# Recognition of an Enterobacter fimbrial protein by a nanobody

The target was a fimbrial protein from Enterobacter hormaechei, possibly a single domain of it. Its binding site consisted of β-strands and adjoining loops, and the binder was a 120-residue nanobody, numbered sequentially.

Target sequence: MADFDLLLTNCPAGTTKVTAIVSGTPDTQDATAWKNSGTSDNTALRIASRDRSQTVAPGDSLAQNVNISTRSASFLLSARMFTPQGSATAGTFQSVINVDFTWQ

Starting nanobody: QVKLQQSGGGLVQPGGSLRLSCAASESITIVDRMGWYRQAPGNQRELVATINALGYTNYADSVKGRFTISRDNAKNTVYLQMNNLEPGDTAVYYCNLLRWRTLPDREDYWGQGTQVTVSS

In silico complex, binder last:
Amino acid sequence: MADFDLLLTNCPAGTTKVTAIVSGTPDTQDATAWKNSGTSDNTALRIASRDRSQTVAPGDSLAQNVNISTRSASFLLSARMFTPQGSATAGTFQSVINVDFTWQ
Amino acid sequence: QVKLQQSGGGLVQPGGSLRLSCAASESITIVDRMGWYRQAPGNQRELVATINALGYTNYADSVKGRFTISRDNAKNTVYLQMNNLEPGDTAVYYCNLLRWRTLPDREDYWGQGTQVTVSS
Repeated sequence: MADFDLLLTNCPAGTTKVTAIVSGTPDTQDATAWKNSGTSDNTALRIASRDRSQTVAPGDSLAQNVNISTRSASFLLSARMFTPQGSATAGTFQSVINVDFTWQ
Repeated sequence: QVKLQQSGGGLVQPGGSLRLSCAASESITIVDRMGWYRQAPGNQRELVATINALGYTNYADSVKGRFTISRDNAKNTVYLQMNNLEPGDTAVYYCNLLRWRTLPDREDYWGQGTQVTVSS
């Protein structure tokens, strides 16, 4: 399990919120998880909030406040590989996640 | 509280079609993802299809090519067009709205469920 941030700087002046729309291919066994495009079978990527209380799935639109004085925003996230049905095979792991941002 | 009102289920022969509807009591916003899930007796609830405010869709492999999720923003309604229905599609179908507030705050809303029965 690894923590990571989506850090935005130089947000447009006067904005107070930002939305991150995440897209990609869901895992065939667990549609809330992200498909491995690598060679390891029965592996997928779980993305969650930093505190791990909420799963972030393909097609979600995450929101965060923009700090008006610094013109920045952060999405605090975590990621882990896992086996949706157990018994992963040896191989490579890769998952591509597209993120689109809009400011309000 | 967002309320989700479902309609459109029923009994149909294999190969038939049904269209499910789900109307939200509030405007659907860019932070909302709408979806359809289903649950057959003795099984876990499974994802069928999702659509976000920008129109990105995801489908379960078992329904891809047969089912289409769509939305009518003016009516705050999401639809599931189900074609070429099979007995394995028999389940209670649930509409879902997932609303992200500020990460990590998330709200899930569920419709009341509608029975779809495909019998030969």

All structures and effects on binding were computed, and none was measured. Each candidate was built from and compared with the best design so far, called the parent. Changed positions belong to the nanobody, and the residues they contacted belong to the target.

## 1. Position 106

The first change was R to E at position 106 in CDR3, where arginine hydrogen-bonded to the target's Q54 and T55 backbone. The predicted effect was strongly negative, and no reliable pose emerged. Glutamate cannot donate hydrogen bonds as arginine does, which may explain the loss.

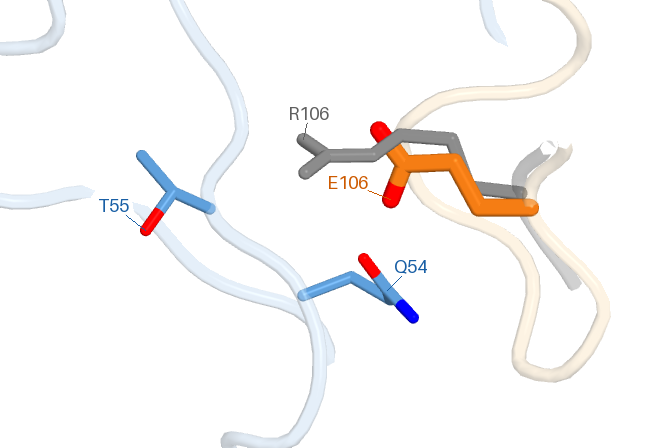
R to E at position 106, overlaid on the parent's pose near Q54 and T55, with the old side chain gray, the new one orange and target residues blue. Dashes in these pictures mark polar contacts in a single prediction; the description keeps to bonds found in a majority of the models.

## 2. Position 104

P to L at position 104 replaced a CDR3 proline that rested against the target's D51. This was predicted to destabilize the complex greatly, leaving its geometry uncertain. Proline restricts the backbone and may have held the loop in shape.

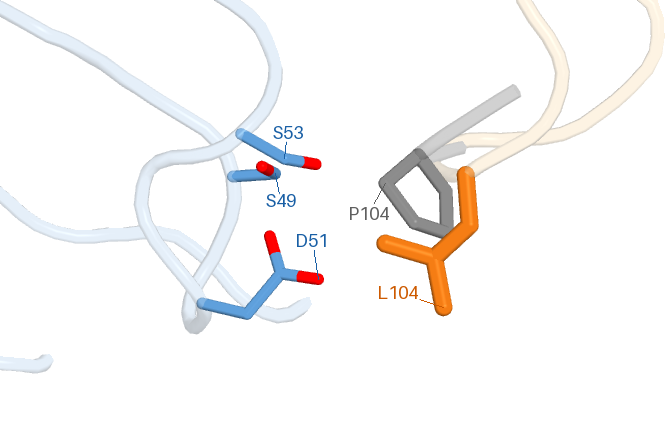
P to L at position 104, beside target S49, D51 and S53.

## 3. Positions 30 and 106

I to L at position 30 accompanied R to T at position 106. The CDR1 isoleucine lay against target T19 and I21, its backbone bonded to S61, while the arginine reached Q54 and T55. The pair was expected to reduce affinity. Without a dependable pose, neither change could be singled out.

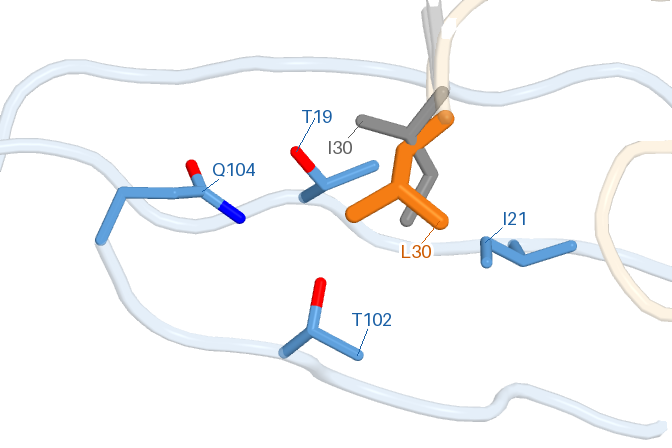
I to L at position 30, near the target's T19 and I21.

## 4. Positions 102, 103 and 104

This candidate combined T to N at position 102, L to F at position 103 and P to A at position 104. Threonine touched target Q64 and proline D51; leucine met S49, F75 and L77, with backbone bonds to A63 and Q64. The predicted effect was negative and the placement unclear. Losing proline again may have contributed.

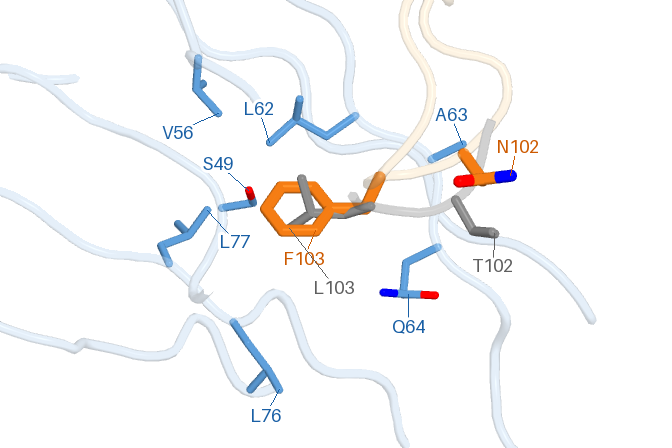
L to F at position 103 and T to N at position 102, with target S49, L62, Q64 and L77.

## 5. Position 100

W to G at position 100 removed a CDR3 side chain that covered target Q54 to V56 and D60 to L62 and hydrogen-bonded to D60. A large drop in affinity was expected, and no convincing complex formed. Glycine probably left this surface uncovered and loosened the loop.

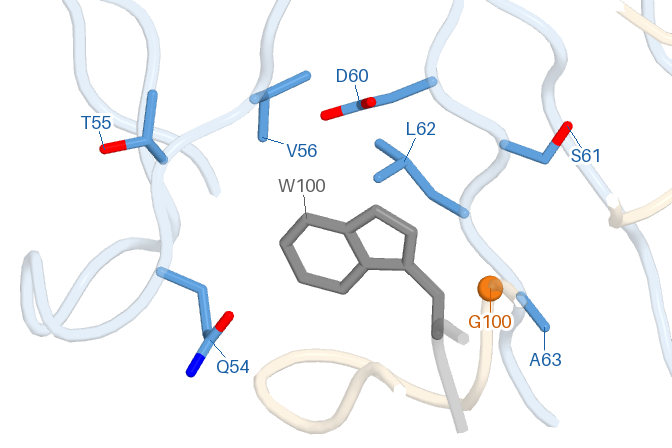
W to G at position 100, among target Q54, V56, D60 and L62.

## 6. Positions 30 and 100

I to Y at position 30 was paired with W to T at position 100, altering the contacts with target T19 and I21 and with the patch around L62. These changes were predicted to destabilize the complex, whose arrangement remained unresolved. Threonine may have been too polar for the patch, though tyrosine could equally have been responsible.

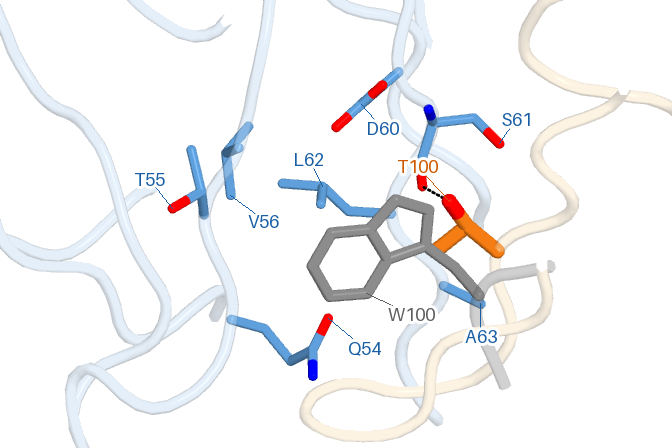
W to T at position 100, facing target Q54, V56, D60 and L62.

## 7. Positions 31 and 103

V to I at position 31 came with L to M at position 103. Valine only grazed target T19, S61 and A63, whereas leucine sat against S49, F75 and L77. The predicted effect was negative, with no trustworthy pose. Flexible methionine may have fitted this site less well, but it was not tested alone here.

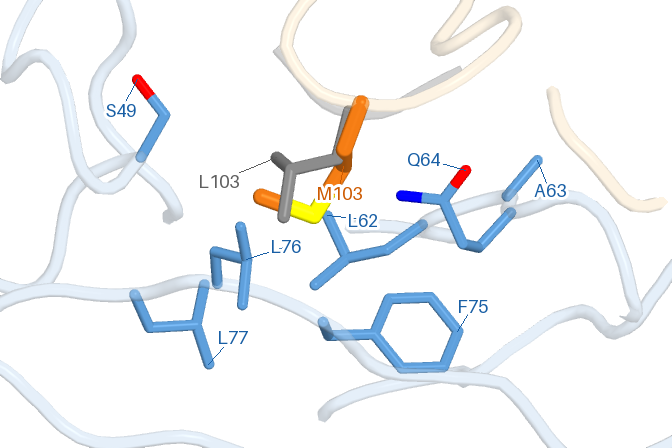
L to M at position 103, near target S49, F75 and L77.

## 8. Positions 30 and 101

The changes were I to T at position 30 and R to P at position 101. Isoleucine contacted target T19, I21 and S61, and arginine merely brushed A63. Together they were predicted to stabilize the complex, and this candidate became the parent.

The backbone of P101 hydrogen-bonded to target K17, while T30 made no persistent contact. The nanobody's V31 settled against T19, and its R106 lost the bond to Q54. Proline may have stiffened CDR3 favorably, although the two changes were not separated.

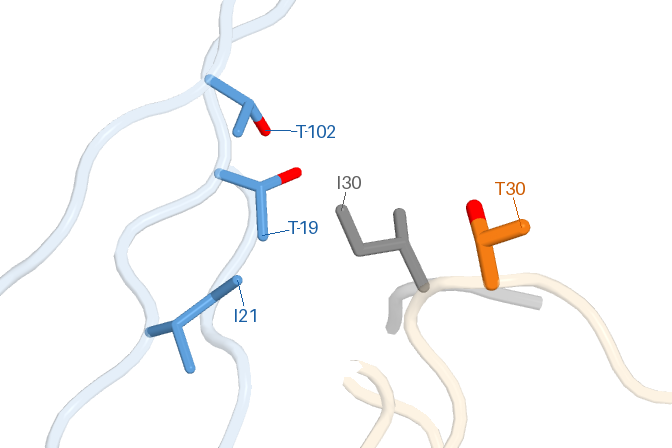
I to T at position 30, beside the target's T19 and I21.

## 9. Positions 32, 101 and 102

This candidate carried D to G at position 32, P to E at position 101 and T to E at position 102. Aspartate had no lasting contact, proline and threonine both bonded to target K17, and threonine also touched Q64. The predicted effect was strongly negative, and the pose was indeterminate. Placing acids near a lysine was evidently not enough; added backbone flexibility may have outweighed any attraction.

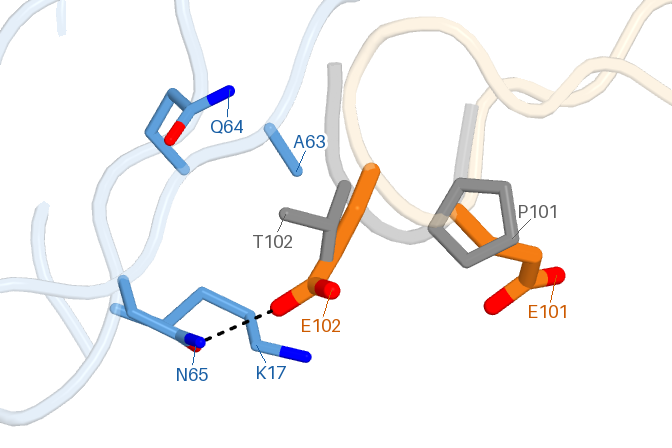
P to E at position 101 and T to E at position 102, near target K17, Q64 and N65.

## 10. Positions 56, 59 and 101

Y to R at position 56 and Y to D at position 59, both in CDR2, joined P to A at position 101. Y56 leaned on target S23, Y59 had no stable partner, and P101 bonded to K17. Affinity was expected to fall sharply. No credible pose was available to show which change mattered.

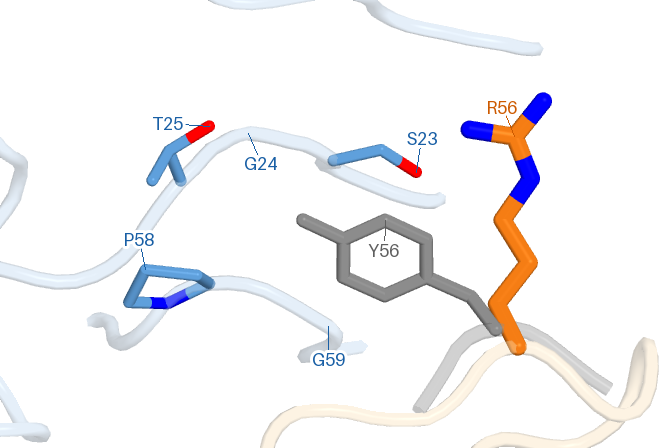
Y to R at position 56, overlaid on the parent's pose near target S23, G24 and P58.

## 11. Positions 102 and 103

T to D at position 102 was combined with L to V at position 103. Threonine engaged target K17 and Q64; leucine met F75 and L77 and made backbone bonds to A63 and Q64. The pair was predicted to destabilize the complex severely, and no clear binding mode remained. Valine may have been too short to reach the hydrophobic residues.

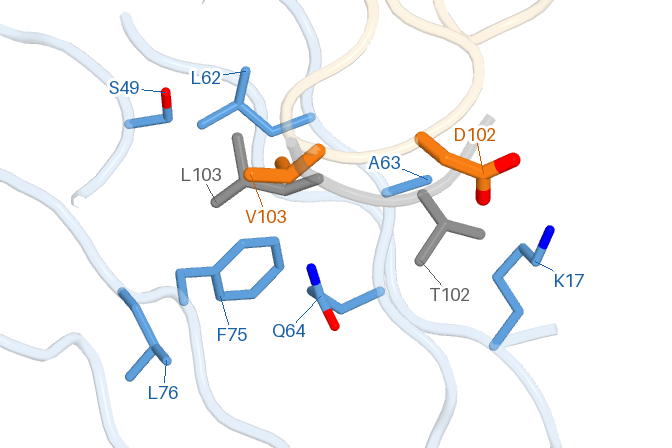
T to D at position 102 and L to V at position 103, with target K17, Q64 and F75.

## 12. Positions 56, 58 and 103

Y to H at position 56, N to P at position 58 and L to V at position 103 replaced residues touching target S23, P26 and the F75/L77 patch, respectively. The predicted effect was strongly negative, with the nanobody's placement in doubt. Valine was again a suspect, though proline could also have distorted CDR2.

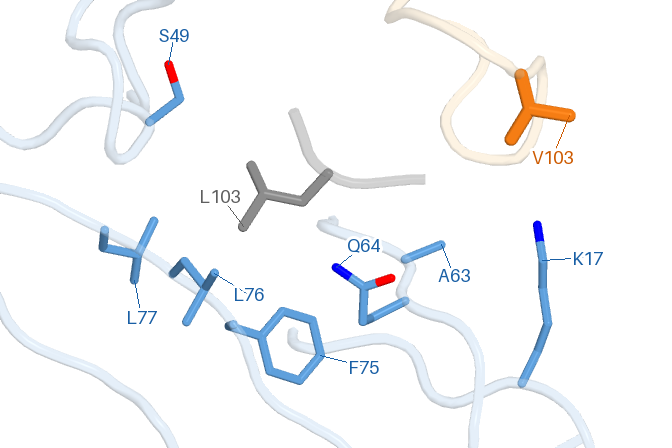
L to V at position 103, overlaid on the parent's pose near target S49, F75 and L77.

## 13. Positions 31, 52 and 103

Here V to P at position 31 and N to L at position 52 accompanied L to V at position 103. V31 contacted target T19 and S61, N52 lay against G59, and L103 against F75 and L77. A large reduction in affinity was expected, again without a settled pose. The recurring valine suggested a need for bulk at 103, but it was never isolated.

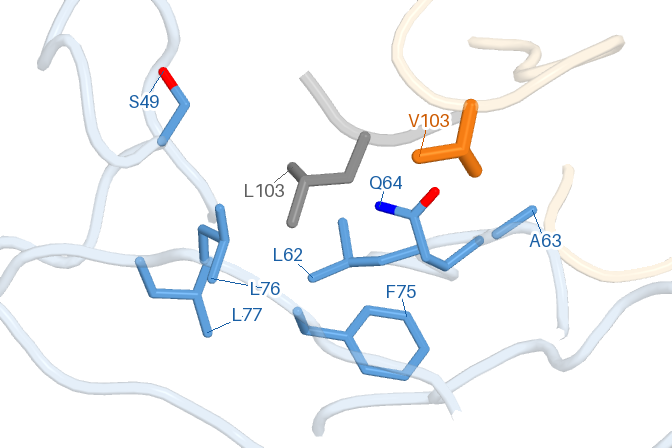
L to V at position 103, superimposed on the parent's pose beside target L62, F75 and L77.

## 14. Position 103

L to F at position 103 was made alone, replacing the leucine that met target F75 and L77 and bonded through its backbone to A63 and Q64. The change was expected to enhance affinity and was carried forward.

Phenylalanine kept those interactions and also reached target S49, V56 and L62, although the nanobody's V31 and T102 lost their packing against T19 and Q64. The ring probably filled the largely hydrophobic site more completely. Candidate 4's setback therefore likely arose from its other changes or its different parent.

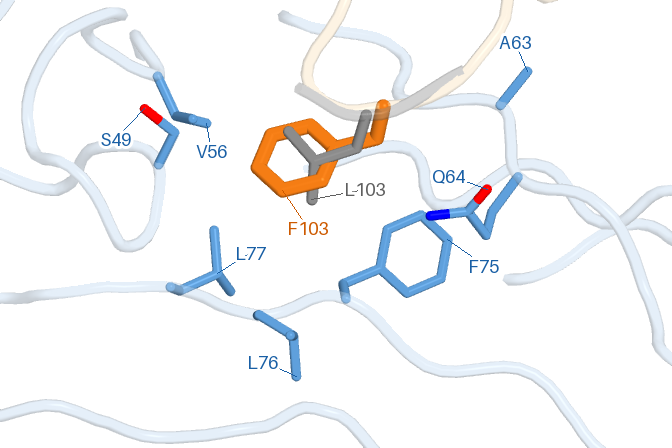
L to F at position 103, among target S49, V56, F75 and L77.

## 15. Position 33

R to Y at position 33 replaced a CDR1 arginine that touched target G59 and formed a salt bridge with D60. The predicted effect was strongly negative. The nanobody adopted a different pose, with tyrosine against target T32, A57 and D60. Its hydrogen bond to D60 apparently could not substitute for the charge pair.

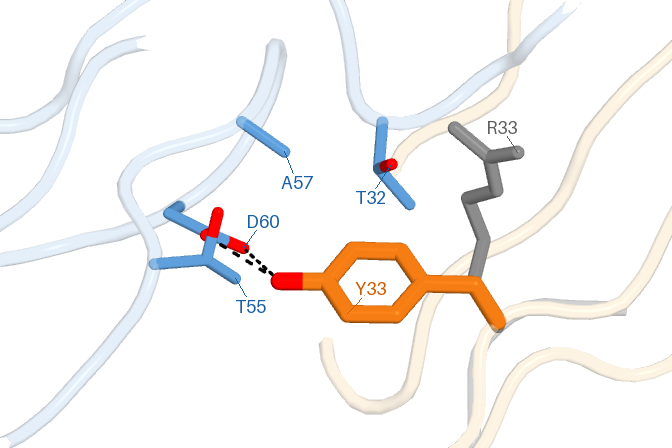
R to Y at position 33, with the parent overlaid on the new pose near target T32, A57 and D60.

## 16. Positions 32, 33 and 100

The changes were D to N at position 32, R to K at position 33 and W to F at position 100. Aspartate skimmed target S61, arginine paired with D60, and tryptophan spanned Q54 to V56 and D60 to L62, bonding to D60 and the A63 backbone. The combination was predicted to stabilize the complex and became the parent.

In a shifted pose, N32 lay against target D60 and bonded to the S61 backbone, K33 kept the salt bridge, and F100 retained Q54, L62 and A63. The nanobody's N52 gained bonds to P58 and D60, while its L47, Y56 and N58 lost contacts. Removing a negative charge near D60 may have helped, but no change could be credited individually.

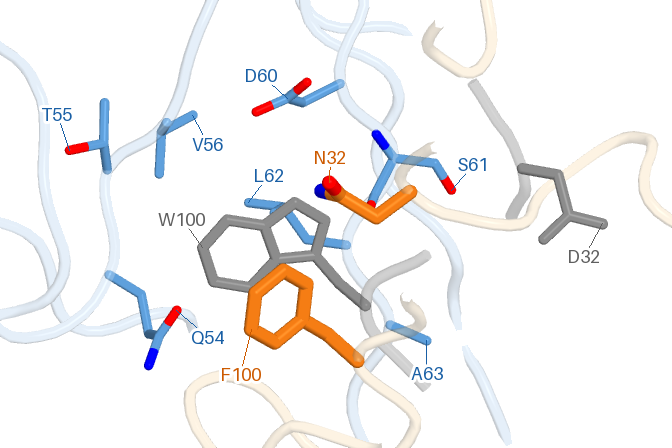
W to F at position 100 and D to N at position 32, with target Q54, D60, S61 and L62.

## 17. Positions 100, 101 and 102

This candidate combined F to V at position 100, P to D at position 101 and T to N at position 102. Phenylalanine contacted target Q54, L62 and A63, proline bonded to K17, and threonine lightly touched K17 and A63 to N65. The predicted effect was about neutral, and the parent was retained.

V100 and D101 preserved their predecessors' contacts, and N102 bonded to target N65, while contacts with T19, G59 and Q54 were lost elsewhere. In this setting, neither a ring at 100 nor proline at 101 appeared essential.

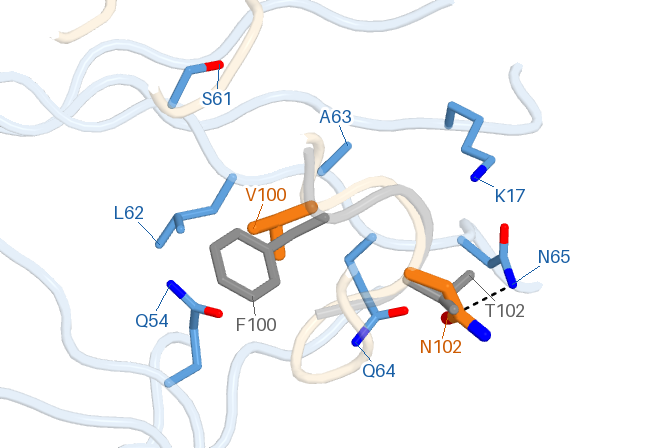
F to V at position 100 and T to N at position 102, near target Q54, L62 and N65.

## 18. Position 103

F to M at position 103 replaced the ring lying among target S49, Q54, V56, L62, F75 and L77. This was expected to reduce affinity. Methionine kept the backbone bonds and reached L76 but lost V56 and L62, and the nanobody's T30 and N32 also lost contacts. A slender, flexible chain probably filled the site less well.

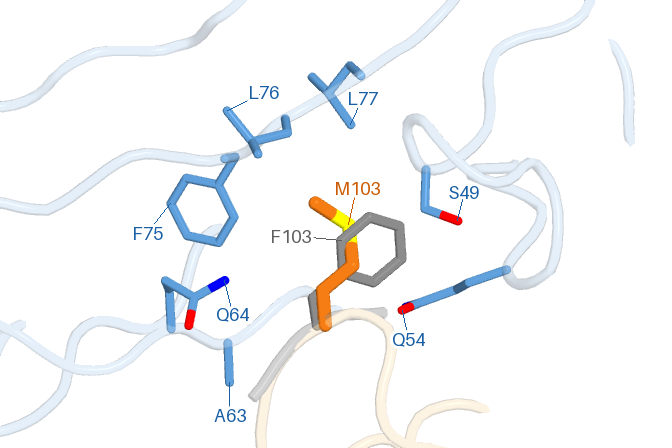
F to M at position 103, beside target S49, Q54, F75 and L77.

## 19. Positions 98 and 102

L to R at position 98 was paired with T to Q at position 102. Leucine had no consistent target contact, and threonine only glanced K17 and A63 to N65. Predicted affinity was essentially unchanged, so the parent stayed. R98 found no steady partner, and Q102 bonded to target N65, a gain perhaps offset by contacts lost at T19, G59 and D60.

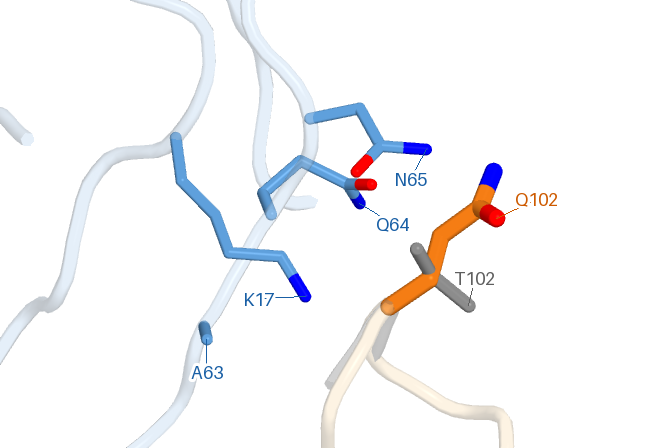
T to Q at position 102, near target K17, Q64 and N65.

## What the predictions favored

Candidate 16 was the best design, carrying T30, N32, K33, F100, P101 and F103. It was predicted to bind far better than the starting nanobody, with moderate confidence in the modelled interface.

Final nanobody: QVKLQQSGGGLVQPGGSLRLSCAASESITTVNKMGWYRQAPGNQRELVATINALGYTNYADSVKGRFTISRDNAKNTVYLQMNNLEPGDTAVYYCNLLRFPTFPDREDYWGQGTQVTVSS

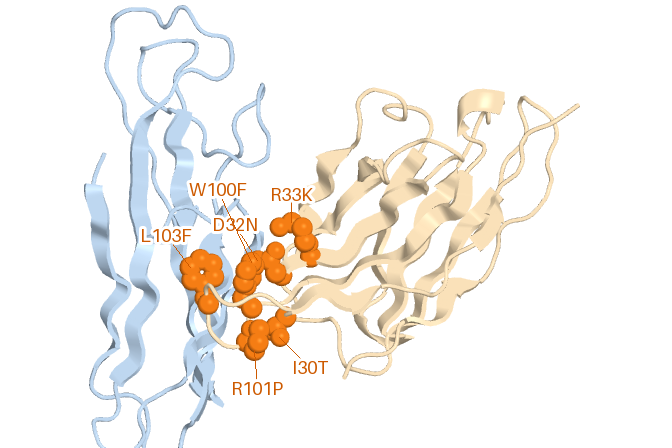
The final complex, with the target pale blue, the nanobody pale orange and side chains differing from the start as orange spheres.

The predictions favored phenylalanine at nanobody position 103, against target V56, L62, F75 and L77, and a positive charge at 33 opposite D60. Position 100 suited a hydrophobic side chain over L62, not necessarily a large one. Backbone bonds from these CDR3 residues to the target's A63 strand persisted across several substitutions, while the nanobody's N52 to Y56 engaged the region around target G59.

Proline at 104 and arginine at 106, both near target Q54, appeared worth keeping. Position 102 tolerated neutral polar side chains, and T30, N32 and P101 were supported only in combination. The predictions argued against tyrosine at 33, glycine at 100, methionine at 103, leucine at 104 and glutamate at 106, and less conclusively against valine at 103 and acids at 102.